# Designing a nanobody against a secreted protein from Puccinia striiformis

The target is a secreted protein from Puccinia striiformis, possibly a single domain of it.

Target sequence: MNFSSFSMMLILGLIHCGATYARFPCNNPAYPGPHQATCSRPMKPSDFDPDFPPKKRERWMKSMSIVAPAKPSGGHLTCEHVSIDGHPSEKDKCCKFPKPLEAGNHDNYFNSILATLCYNA

Starting nanobody, numbered sequentially along the chain: QVQLVESGGGLVQAGGSLRLSCGASGTGSNIDVMGWYRQASGKQRELVASIDDDGTTQYADSVKGRFTISRDNAKNTVYLQMNSLKPEDTAVYYCKAYLETDMTLRKYWGQGTQVTVSS

Predicted structure:
Amino acid sequence: MNFSSFSMMLILGLIHCGATYARFPCNNPAYPGPHQATCSRPMKPSDFDPDFPPKKRERWMKSMSIVAPAKPSGGHLTCEHVSIDGHPSEKDKCCKFPKPLEAGNHDNYFNSILATLCYNA
Amino acid sequence: QVQLVESGGGLVQAGGSLRLSCGASGTGSNIDVMGWYRQASGKQRELVASIDDDGTTQYADSVKGRFTISRDNAKNTVYLQMNSLKPEDTAVYYCKAYLETDMTLRKYWGQGTQVTVSS
């Protein structure tokens, strides 16, 4: 009898339909085309090897951000409680990257470039 | 594709010398910082030397006066001249490069070359 296995699958499906988290749609009609729900924070010293030249680290920290895909939560995408390589996300963006970000990965961009690729969510 | 290829490793007697080379291919432009790291068995990877695009160098204290880093920007190649080698210099040596594009900063590692210094 596989009745209990079928019931468990249905119960889990219904639980996942609950919406307790903020929605993160990248559907602003002023910005046509598909955009990726994206979390970002400024570059930090820990994003570089600790012995790398300090002036280069300082310049890049001032001008760059790290980005990662928003995470699924409760049937929606969110940056709530998202950590990017050990540091909390600070901004929610909708971005059209040359190559979409892969789940579980992060990348960096100059802030001036993000301003051209992204709009604020 | 950017690739870093190390060469020049091998077995050498204590007091001897080796010259490591690391060529970067598939770049385009703007290799900003290049350097050498090493990892001895059972230890964490550590900086040995680095050189940026204007020639500013940095050395680990343990190699100062014995190792010299240099670069040829036209070839996107970095060199490490290792003199007065000691057994504690035995490690896998890795080339690393930061490449600044007009959009991003990219970090690349080579596959490593073994340096073994016998007593």
């Amino acid at each position: 009898m596989n009745f209990s296995s079928f019931s468990m699958m249905l119960i889990l499906g219904l639980i996942h339909c609950g919406a307790t988290y903020a929605r993160f749609p990248c559907n602003n009609p002023a910005y046509p085309g598909p955009h990726q729900a994206t979390c970002s924070r400024p570059m930090k010293p820990s994003d570089f090897d600790p012995d790398f030249p300090p002036k280069k680290r300082e310049r890049w920290m001032k001008s760059m951000s790290i980005v990662a895909p928003a995470k699924p939560s409760g049937g929606h995408l969110t940056c709530e409680h998202v950590s990017i390589d050990g540091h909390p996300s600070e901004k929610d963006k909708c971005c059209k990257f040359p190559k979409p970000l892969e789940a579980g990965n992060h990348d960096n961009y100059f802030n001036s470039i993000l301003a051209t690729l992204c709009y604020n969510a | 594709q950017v690739q870093l290829v190390e060469s020049g490793g091998g077995l050498v007697q204590a007091g001897g010398s080796l010259r490591l080379s690391c060529g970067a291919s598939g770049t385009g432009s703007n290799i900003d910082v290049m350097g050498w790291y090493r990892q001895a068995s059972g230890k964490q990877r550590e900086l040995v030397a680095s050189i940026d695009d204007d020639g500013t160098t940095q050395y680990a204290d343990s190699v100062k006066g014995r190792f010299t880093i240099s670069r040829d920007n036209a070839k996107n190649t970095v060199y490490l001249q290792m003199n007065s080698l000691k057994p504690e210099d035995t490690a896998v040596y890795y080339c690393k490069a930061y490449l600044e594009t007009d959009m991003t900063l990219r970090k690349y590692w080579g596959q490593g070359t073994q340096v073994t210094v016998s007593s």

All structures and effects on binding described here are computed, not measured in a laboratory.

## 1. p.Gln58Tyr + p.Arg106Asn

What happens when CDR2 gains an aromatic ring and CDR3 loses a positive charge? The pair is predicted to be neutral, so the starting sequence remains the working design.

Tyr58 rests against the target's Asp51, whose backbone the glutamine had hydrogen-bonded. Asn106 gives up the salt bridge to target Asp107, while the binder's Lys107 gains a hydrogen bond to the backbone of target Asp47. These changes may offset one another.

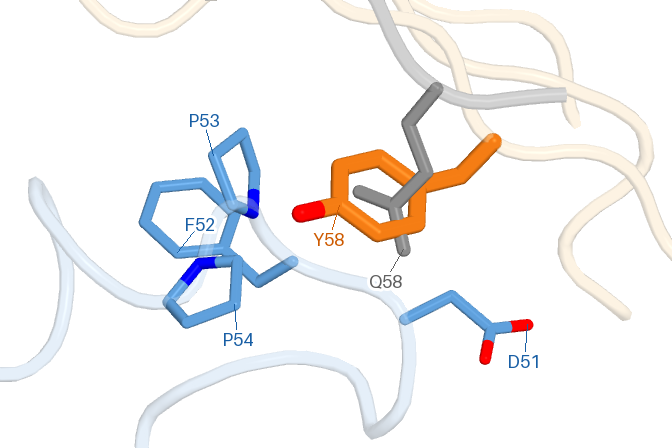
The p.Gln58Tyr substitution beside target Asp51, Phe52, Pro53 and Pro54, with the old side chain gray, the new one orange and target residues blue. Here and below, any dashes link polar atoms that lie close in one sampled model; the text goes by what most predictions agree on, which may be fewer bonds.

## 2. p.Leu105Ile

Does it matter where this CDR3 side chain branches? The modelled interaction is about as strong as before, and leucine stays.

Both isomers lie against the target's Trp60 and Met64 and make a backbone hydrogen bond to its Asn108. The neighbouring binder residue Thr104 trades packing on target Tyr109 for hydrogen bonding to Asn108.

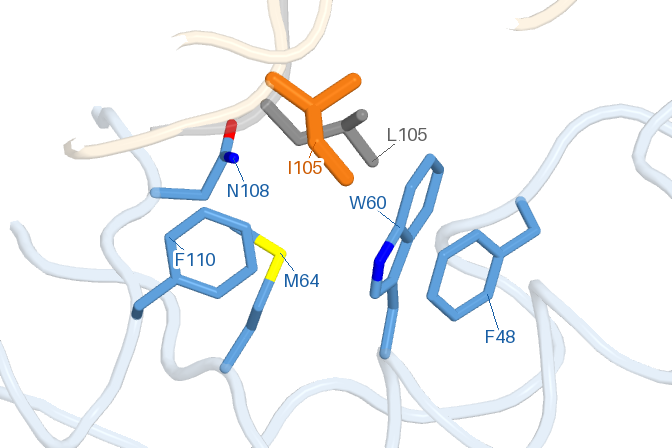
The p.Leu105Ile substitution with target Trp60, Met64, Asn108 and Phe110.

## 3. p.Gln58Lys

How does a positive charge in CDR2 fare near the target's Asp51? It is predicted to be neutral and is not kept.

Lys58 forms no salt bridge, merely grazing target Pro50 and Asp51. Glutamine's hydrogen bond to the Asp51 backbone disappears, which suggests that it contributes little.

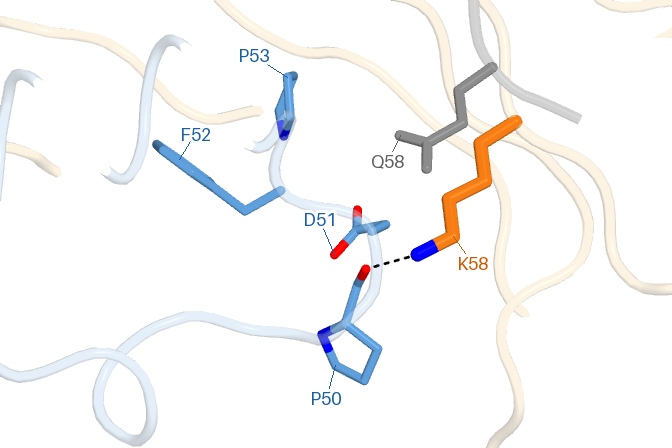
The p.Gln58Lys substitution with target Pro50, Asp51, Phe52 and Pro53.

## 4. p.Asp102Asn + p.Arg106Ala

What follows from removing two opposite charges from CDR3? The score is essentially unchanged, as is the working design.

Like aspartate, Asn102 only brushes the target's Phe110 and Ile113. Ala106 cannot pair with target Asp107, but the binder's Leu47 and Ser50 gain contacts with target Pro50 and Asp51, respectively. The salt bridge seems either dispensable here or compensated.

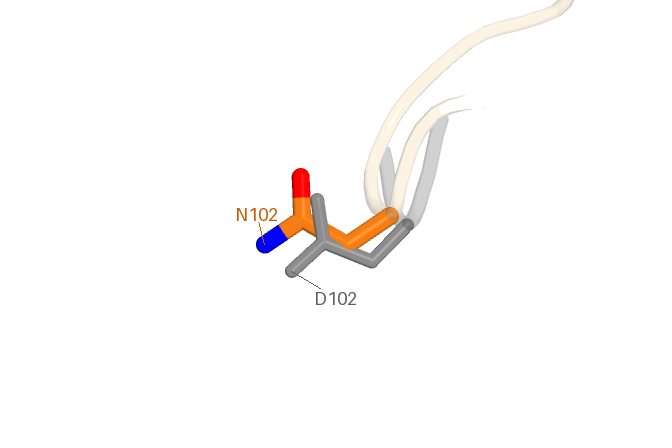
The p.Asp102Asn substitution, with no target residue close enough to be drawn.

## 5. p.Tyr98Phe + p.Asp102His

What if CDR3 loses a hydroxyl and swaps an acid for histidine? The result is an equally good predicted binder, and neither substitution is carried forward.

The ring at 98 packs against the target's Phe52 with or without its hydroxyl. His102 remains at the fringe of target Phe110 and Ile113.

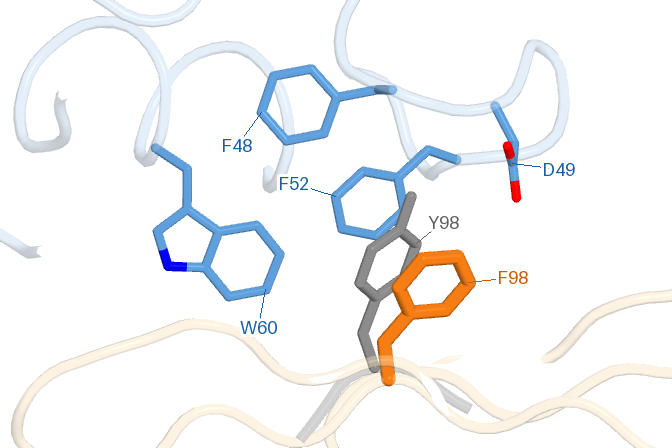
The p.Tyr98Phe substitution with target Phe48, Asp49, Phe52 and Trp60.

## 6. p.Asp32Gln + p.Asp102Glu

What comes of lengthening two aspartates, neutralizing the one in CDR1? This variant is expected to be a much stronger binder and becomes the working design.

Gln32 still leans on the target's Trp60 but loses the salt bridge to its Lys56, and Glu102 stays peripheral. The binder's Val33 moves from target Pro53 to Asp51, its Leu47 reaches Pro50, and its Ser50 hydrogen-bonds to the Asp51 backbone. The loop may be better seated, although similar contacts brought no gain in trial 4. The contacts do not explain so large an effect, and neither substitution can be credited alone.

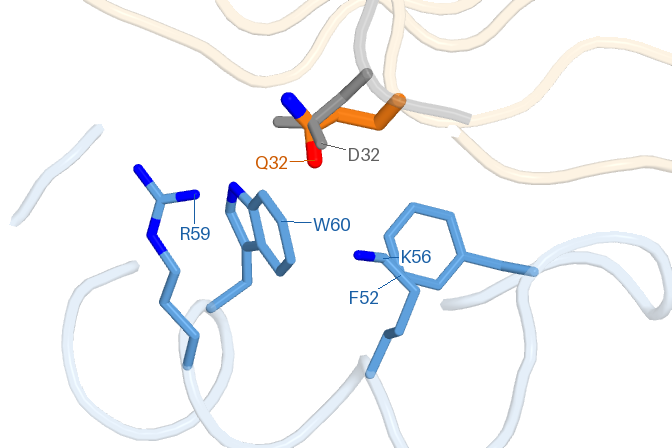
The p.Asp32Gln substitution with target Phe52, Lys56, Arg59 and Trp60.

## 7. p.Asp52Trp + p.Leu105Ile

How does a large ring in CDR2 combine with isoleucine in CDR3? The modelled interaction gets far weaker, and the pair is dropped.

The binder's Asp52 lay against target Pro53 and Lys56. Tryptophan instead covers Pro53 and Pro54 and hydrogen-bonds to the Asp51 backbone, while the binder's Leu47, Ser50 and Gln58 lose contacts along that loop. Ile105 exchanges target Phe52 for Phe110. Since isoleucine was neutral on the starting design, tryptophan's bulk is the likelier cause.

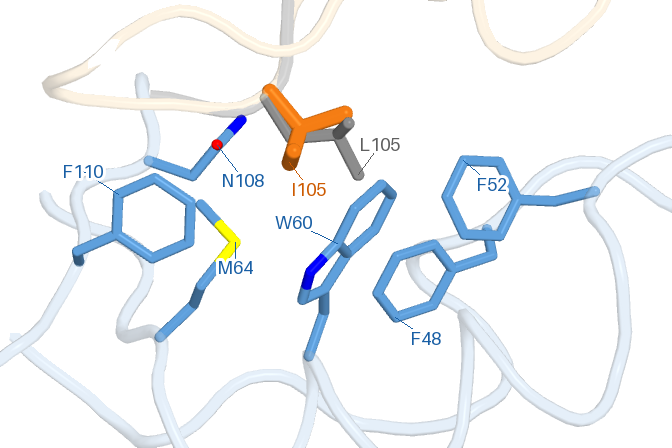
The p.Leu105Ile substitution with target Phe52, Trp60, Met64, Asn108 and Phe110.

## 8. p.Lys107Arg

Are two positive side chains interchangeable at this CDR3 position? The arginine variant is a poorer predicted binder, so lysine stays.

Both form a salt bridge with the target's Asp49, leaving the difference unexplained by contacts. The broader guanidinium group may fit less comfortably.

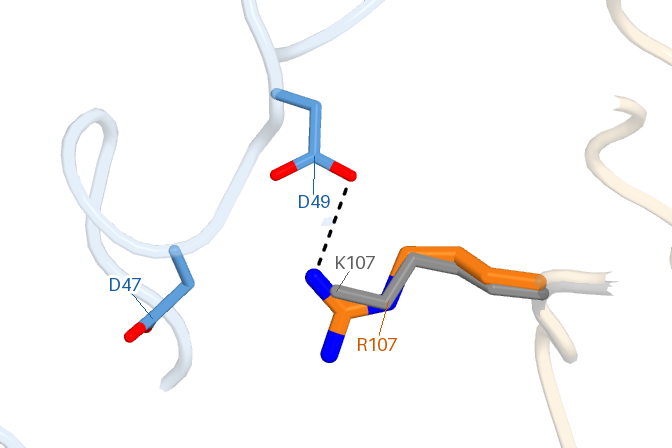
The p.Lys107Arg substitution with target Asp47 and Asp49.

## 9. p.Asp53Glu

What does an extra methylene do to this CDR2 acid? It is predicted to be neutral, and the working design keeps aspartate.

Glu53 loses the salt bridge to the target's Lys56, but the binder's Asp52 takes it over, leaving target Pro53. Either acid can apparently serve this lysine.

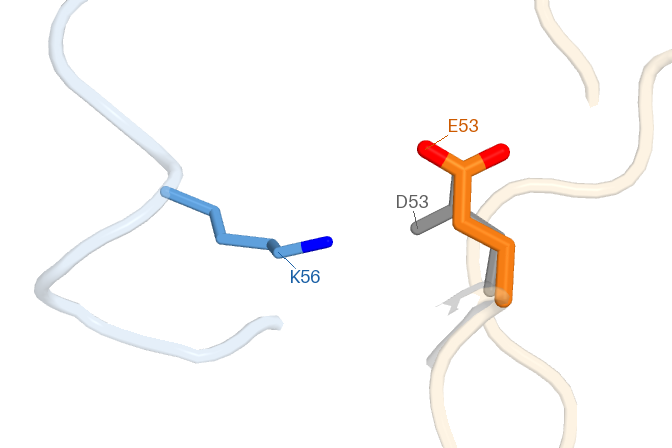
The p.Asp53Glu substitution with target Lys56.

## 10. p.Asp52Ser + p.Leu105Gly

What happens when side chains shrink in both CDR2 and CDR3? The pair is predicted to be beneficial, and both enter the working design.

Ser52 now scarcely reaches the target's Pro53 and Lys56. Gly105 surrenders leucine's packing on target Phe52, Trp60 and Met64, but keeps its hydrogen bond to Asn108 and adds backbone-to-backbone pairing with that strand residue. The binder's Gln32 and Val33 move onto Lys56, away from Trp60 and Asp51. Less bulk may permit closer backbone pairing, though the two effects cannot be separated.

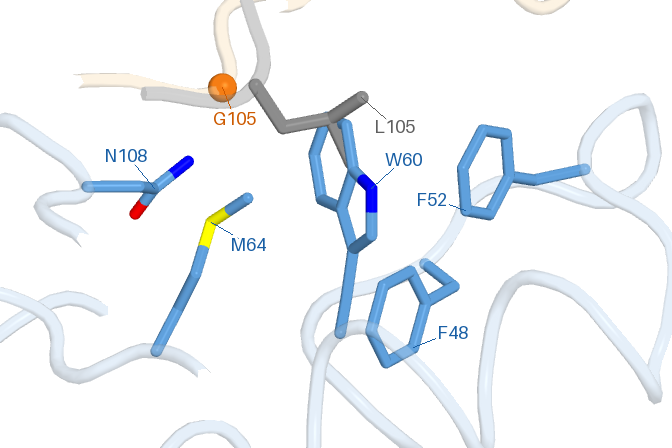
The p.Leu105Gly substitution with target Phe52, Trp60, Met64 and Asn108.

## 11. p.Gln58Arg + p.Tyr98Asn

How do a positive charge in CDR2 and a small amide in CDR3 fare together? Predicted binding hardly changes, and neither is adopted.

Arg58 loses glutamine's hydrogen bonds to the backbone of target Pro50 and Asp51. Asn98 retains packing on target Phe52 but abandons tyrosine's contacts with Asp49, Asp51 and Trp60. Small shifts of the binder's Val33 and Lys107 do not clearly explain why these losses are tolerated.

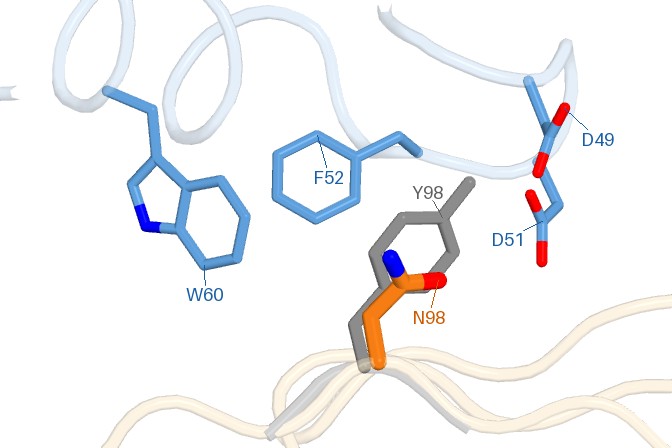
The p.Tyr98Asn substitution with target Asp49, Asp51, Phe52 and Trp60.

## 12. p.Leu99Ala

What does trimming this CDR3 leucine do? The variant is superior by the score, so Ala99 joins the working design.

Both side chains make only glancing contact with the target's Trp60. The binder's Val33 regains target Asp51 and its Lys107 packs against Asp49, while its Tyr98 loses a hydrogen bond to Asp51. The benefit is probably indirect, perhaps through the shape of CDR3.

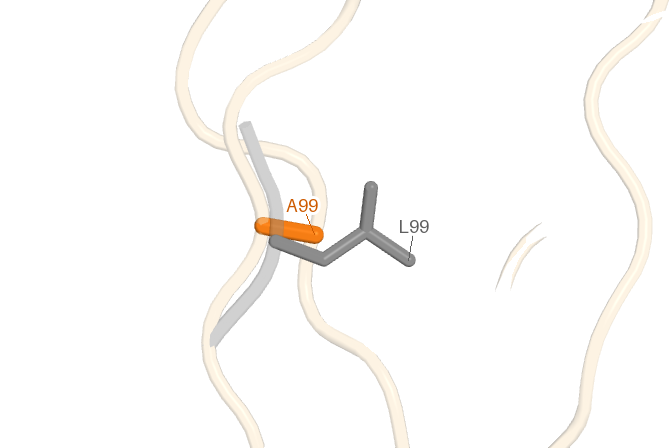
The p.Leu99Ala substitution, with no target residue near enough to be shown.

## 13. p.Gln32Asp + p.Ala99Val

What if aspartate returns to CDR1 while CDR3 gains a branched side chain? The result is expected to be a much weaker binder and is set aside.

Asp32 leaves the target's Lys56 to form a salt bridge with Arg59 and contact Phe52 and Trp60. Val99 remains marginal. The binder's Val33 loses Lys56, and its Tyr37 loses a hydrogen bond to the target's Asp51 backbone, although Ser50 and Tyr98 gain bonds to Asp51. Trials 6 and 12 are consistent with either substitution being costly.

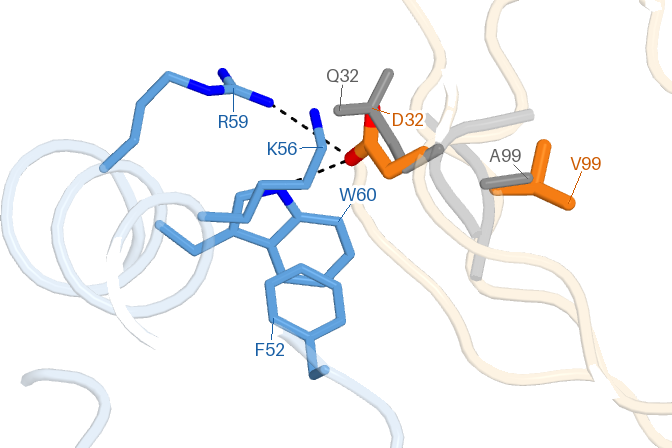
The p.Gln32Asp + p.Ala99Val substitutions with target Phe52, Lys56, Arg59 and Trp60.

## 14. p.Arg106Tyr

How does a ring compare with a charge at this CDR3 position? Tyrosine is predicted to be deleterious, and arginine stays.

Arginine packs against the target's Asp107 and forms a salt bridge with it, whereas tyrosine only skims that region. Asparagine and alanine were tolerated in earlier pairs, so either the bridge matters more in this design or the ring itself fits poorly.

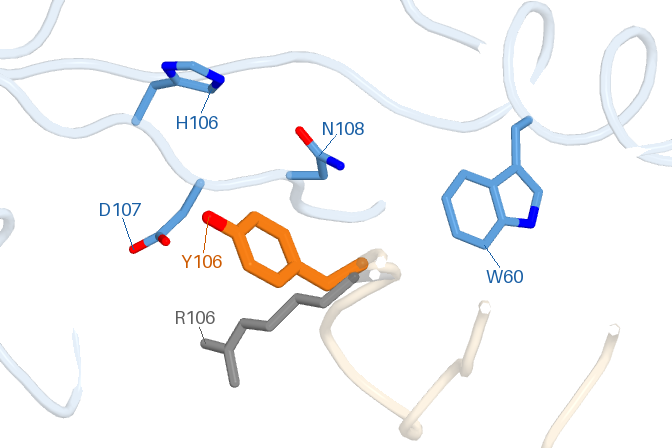
The p.Arg106Tyr substitution with target Trp60, His106, Asp107 and Asn108.

## 15. p.Ser50Gly + p.Met103Phe

What follows from removing a CDR2 side chain and making a CDR3 one aromatic? The variant is inferior by the score, leaving the working design as it is.

Gly50 loses serine's packing on target Asp51, and the binder's Tyr98 stops packing there too. Phe103 preserves methionine's contacts with target Pro98, Tyr109 and Ile113 and its backbone pairing with Phe110. Looser packing around Asp51 is a plausible cause, but the rigid ring could also contribute.

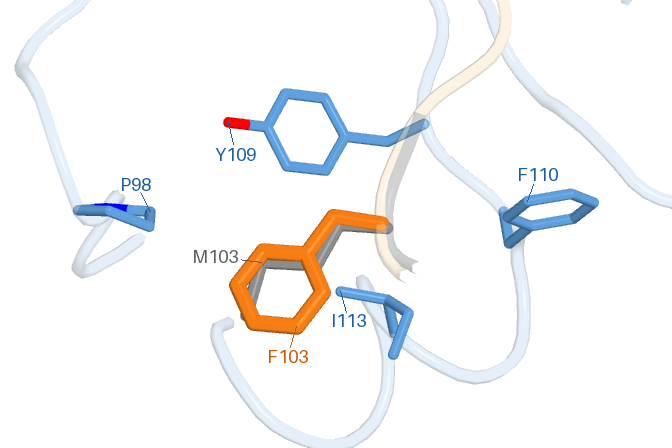
The p.Met103Phe substitution with target Pro98, Tyr109, Phe110 and Ile113.

## 16. p.Ser52Val + p.Gly105Arg

What happens when these small CDR2 and CDR3 residues grow? The modelled interaction gets much weaker, so serine and glycine remain.

Val52 packs against the target's Pro53 and Lys56. Arg105 lies across target Trp60, Met64 and Phe110 and hydrogen-bonds to Ser63. However, backbone-to-backbone pairing with Asn108 disappears, and the binder's Gln32 loses Lys56. As trial 10 also suggests, bulk at one or both positions may displace more useful interactions.

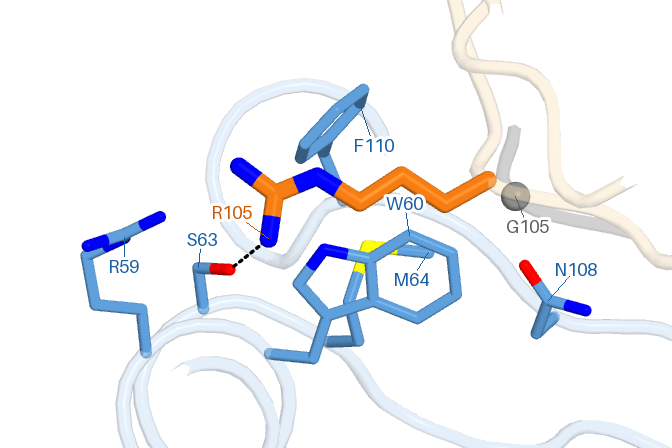
The p.Gly105Arg substitution with target Trp60, Ser63, Met64, Asn108 and Phe110.

## What this target wants from a binder

The best design comes from trial 12 and carries p.Asp32Gln + p.Asp52Ser + p.Leu99Ala + p.Asp102Glu + p.Leu105Gly. It is a far better predicted binder than the start, with a confidently modelled interface.

Final sequence: QVQLVESGGGLVQAGGSLRLSCGASGTGSNIQVMGWYRQASGKQRELVASISDDGTTQYADSVKGRFTISRDNAKNTVYLQMNSLKPEDTAVYYCKAYAETEMTGRKYWGQGTQVTVSS

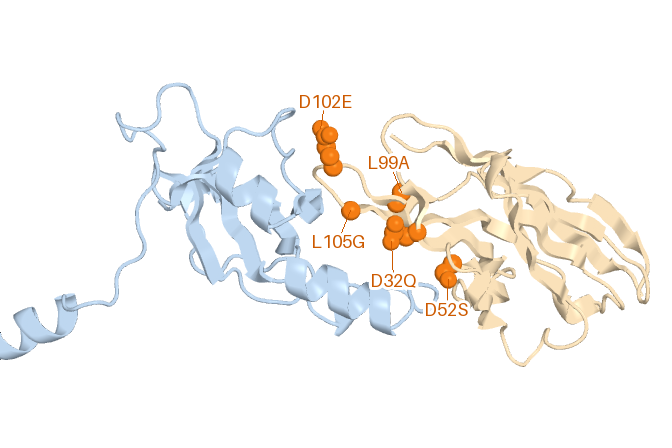
The final complex, with the target pale blue, the binder pale orange and side chains that differ from the start as orange spheres.

The predictions favor complementary charges. The binder's Lys96 and Lys107 meet the target's acidic loop at Asp49, with Lys96 also reaching Asp51, and its Arg106 pairs with target Asp107. The binder's acids Asp53 and Glu100 meet target Lys56 and Arg59, respectively, while its neutral Gln32 hydrogen-bonds to Lys56.

The binder's Val33, Tyr37, Leu47, Ser50 and Tyr98 pack around target Asp51. Its flexible, hydrophobic Met103 covers target Pro98, Tyr109 and Ile113, and its backbone at 103 and 105 pairs with the target strand at Phe110 and Asn108. Some of these binder residues, including Tyr37, Lys96 and Glu100, were never varied, so their importance is inferred from structure alone.

Small side chains are favored at binder positions 52, 99 and 105, while 58 and 98 appear tolerant. The predictions argue against arginine at 107 and tyrosine at 106. On the evidence of paired substitutions only, they also disfavor bulk at 52 and 105, aspartate at 32 with valine at 99, and glycine at 50 with phenylalanine at 103.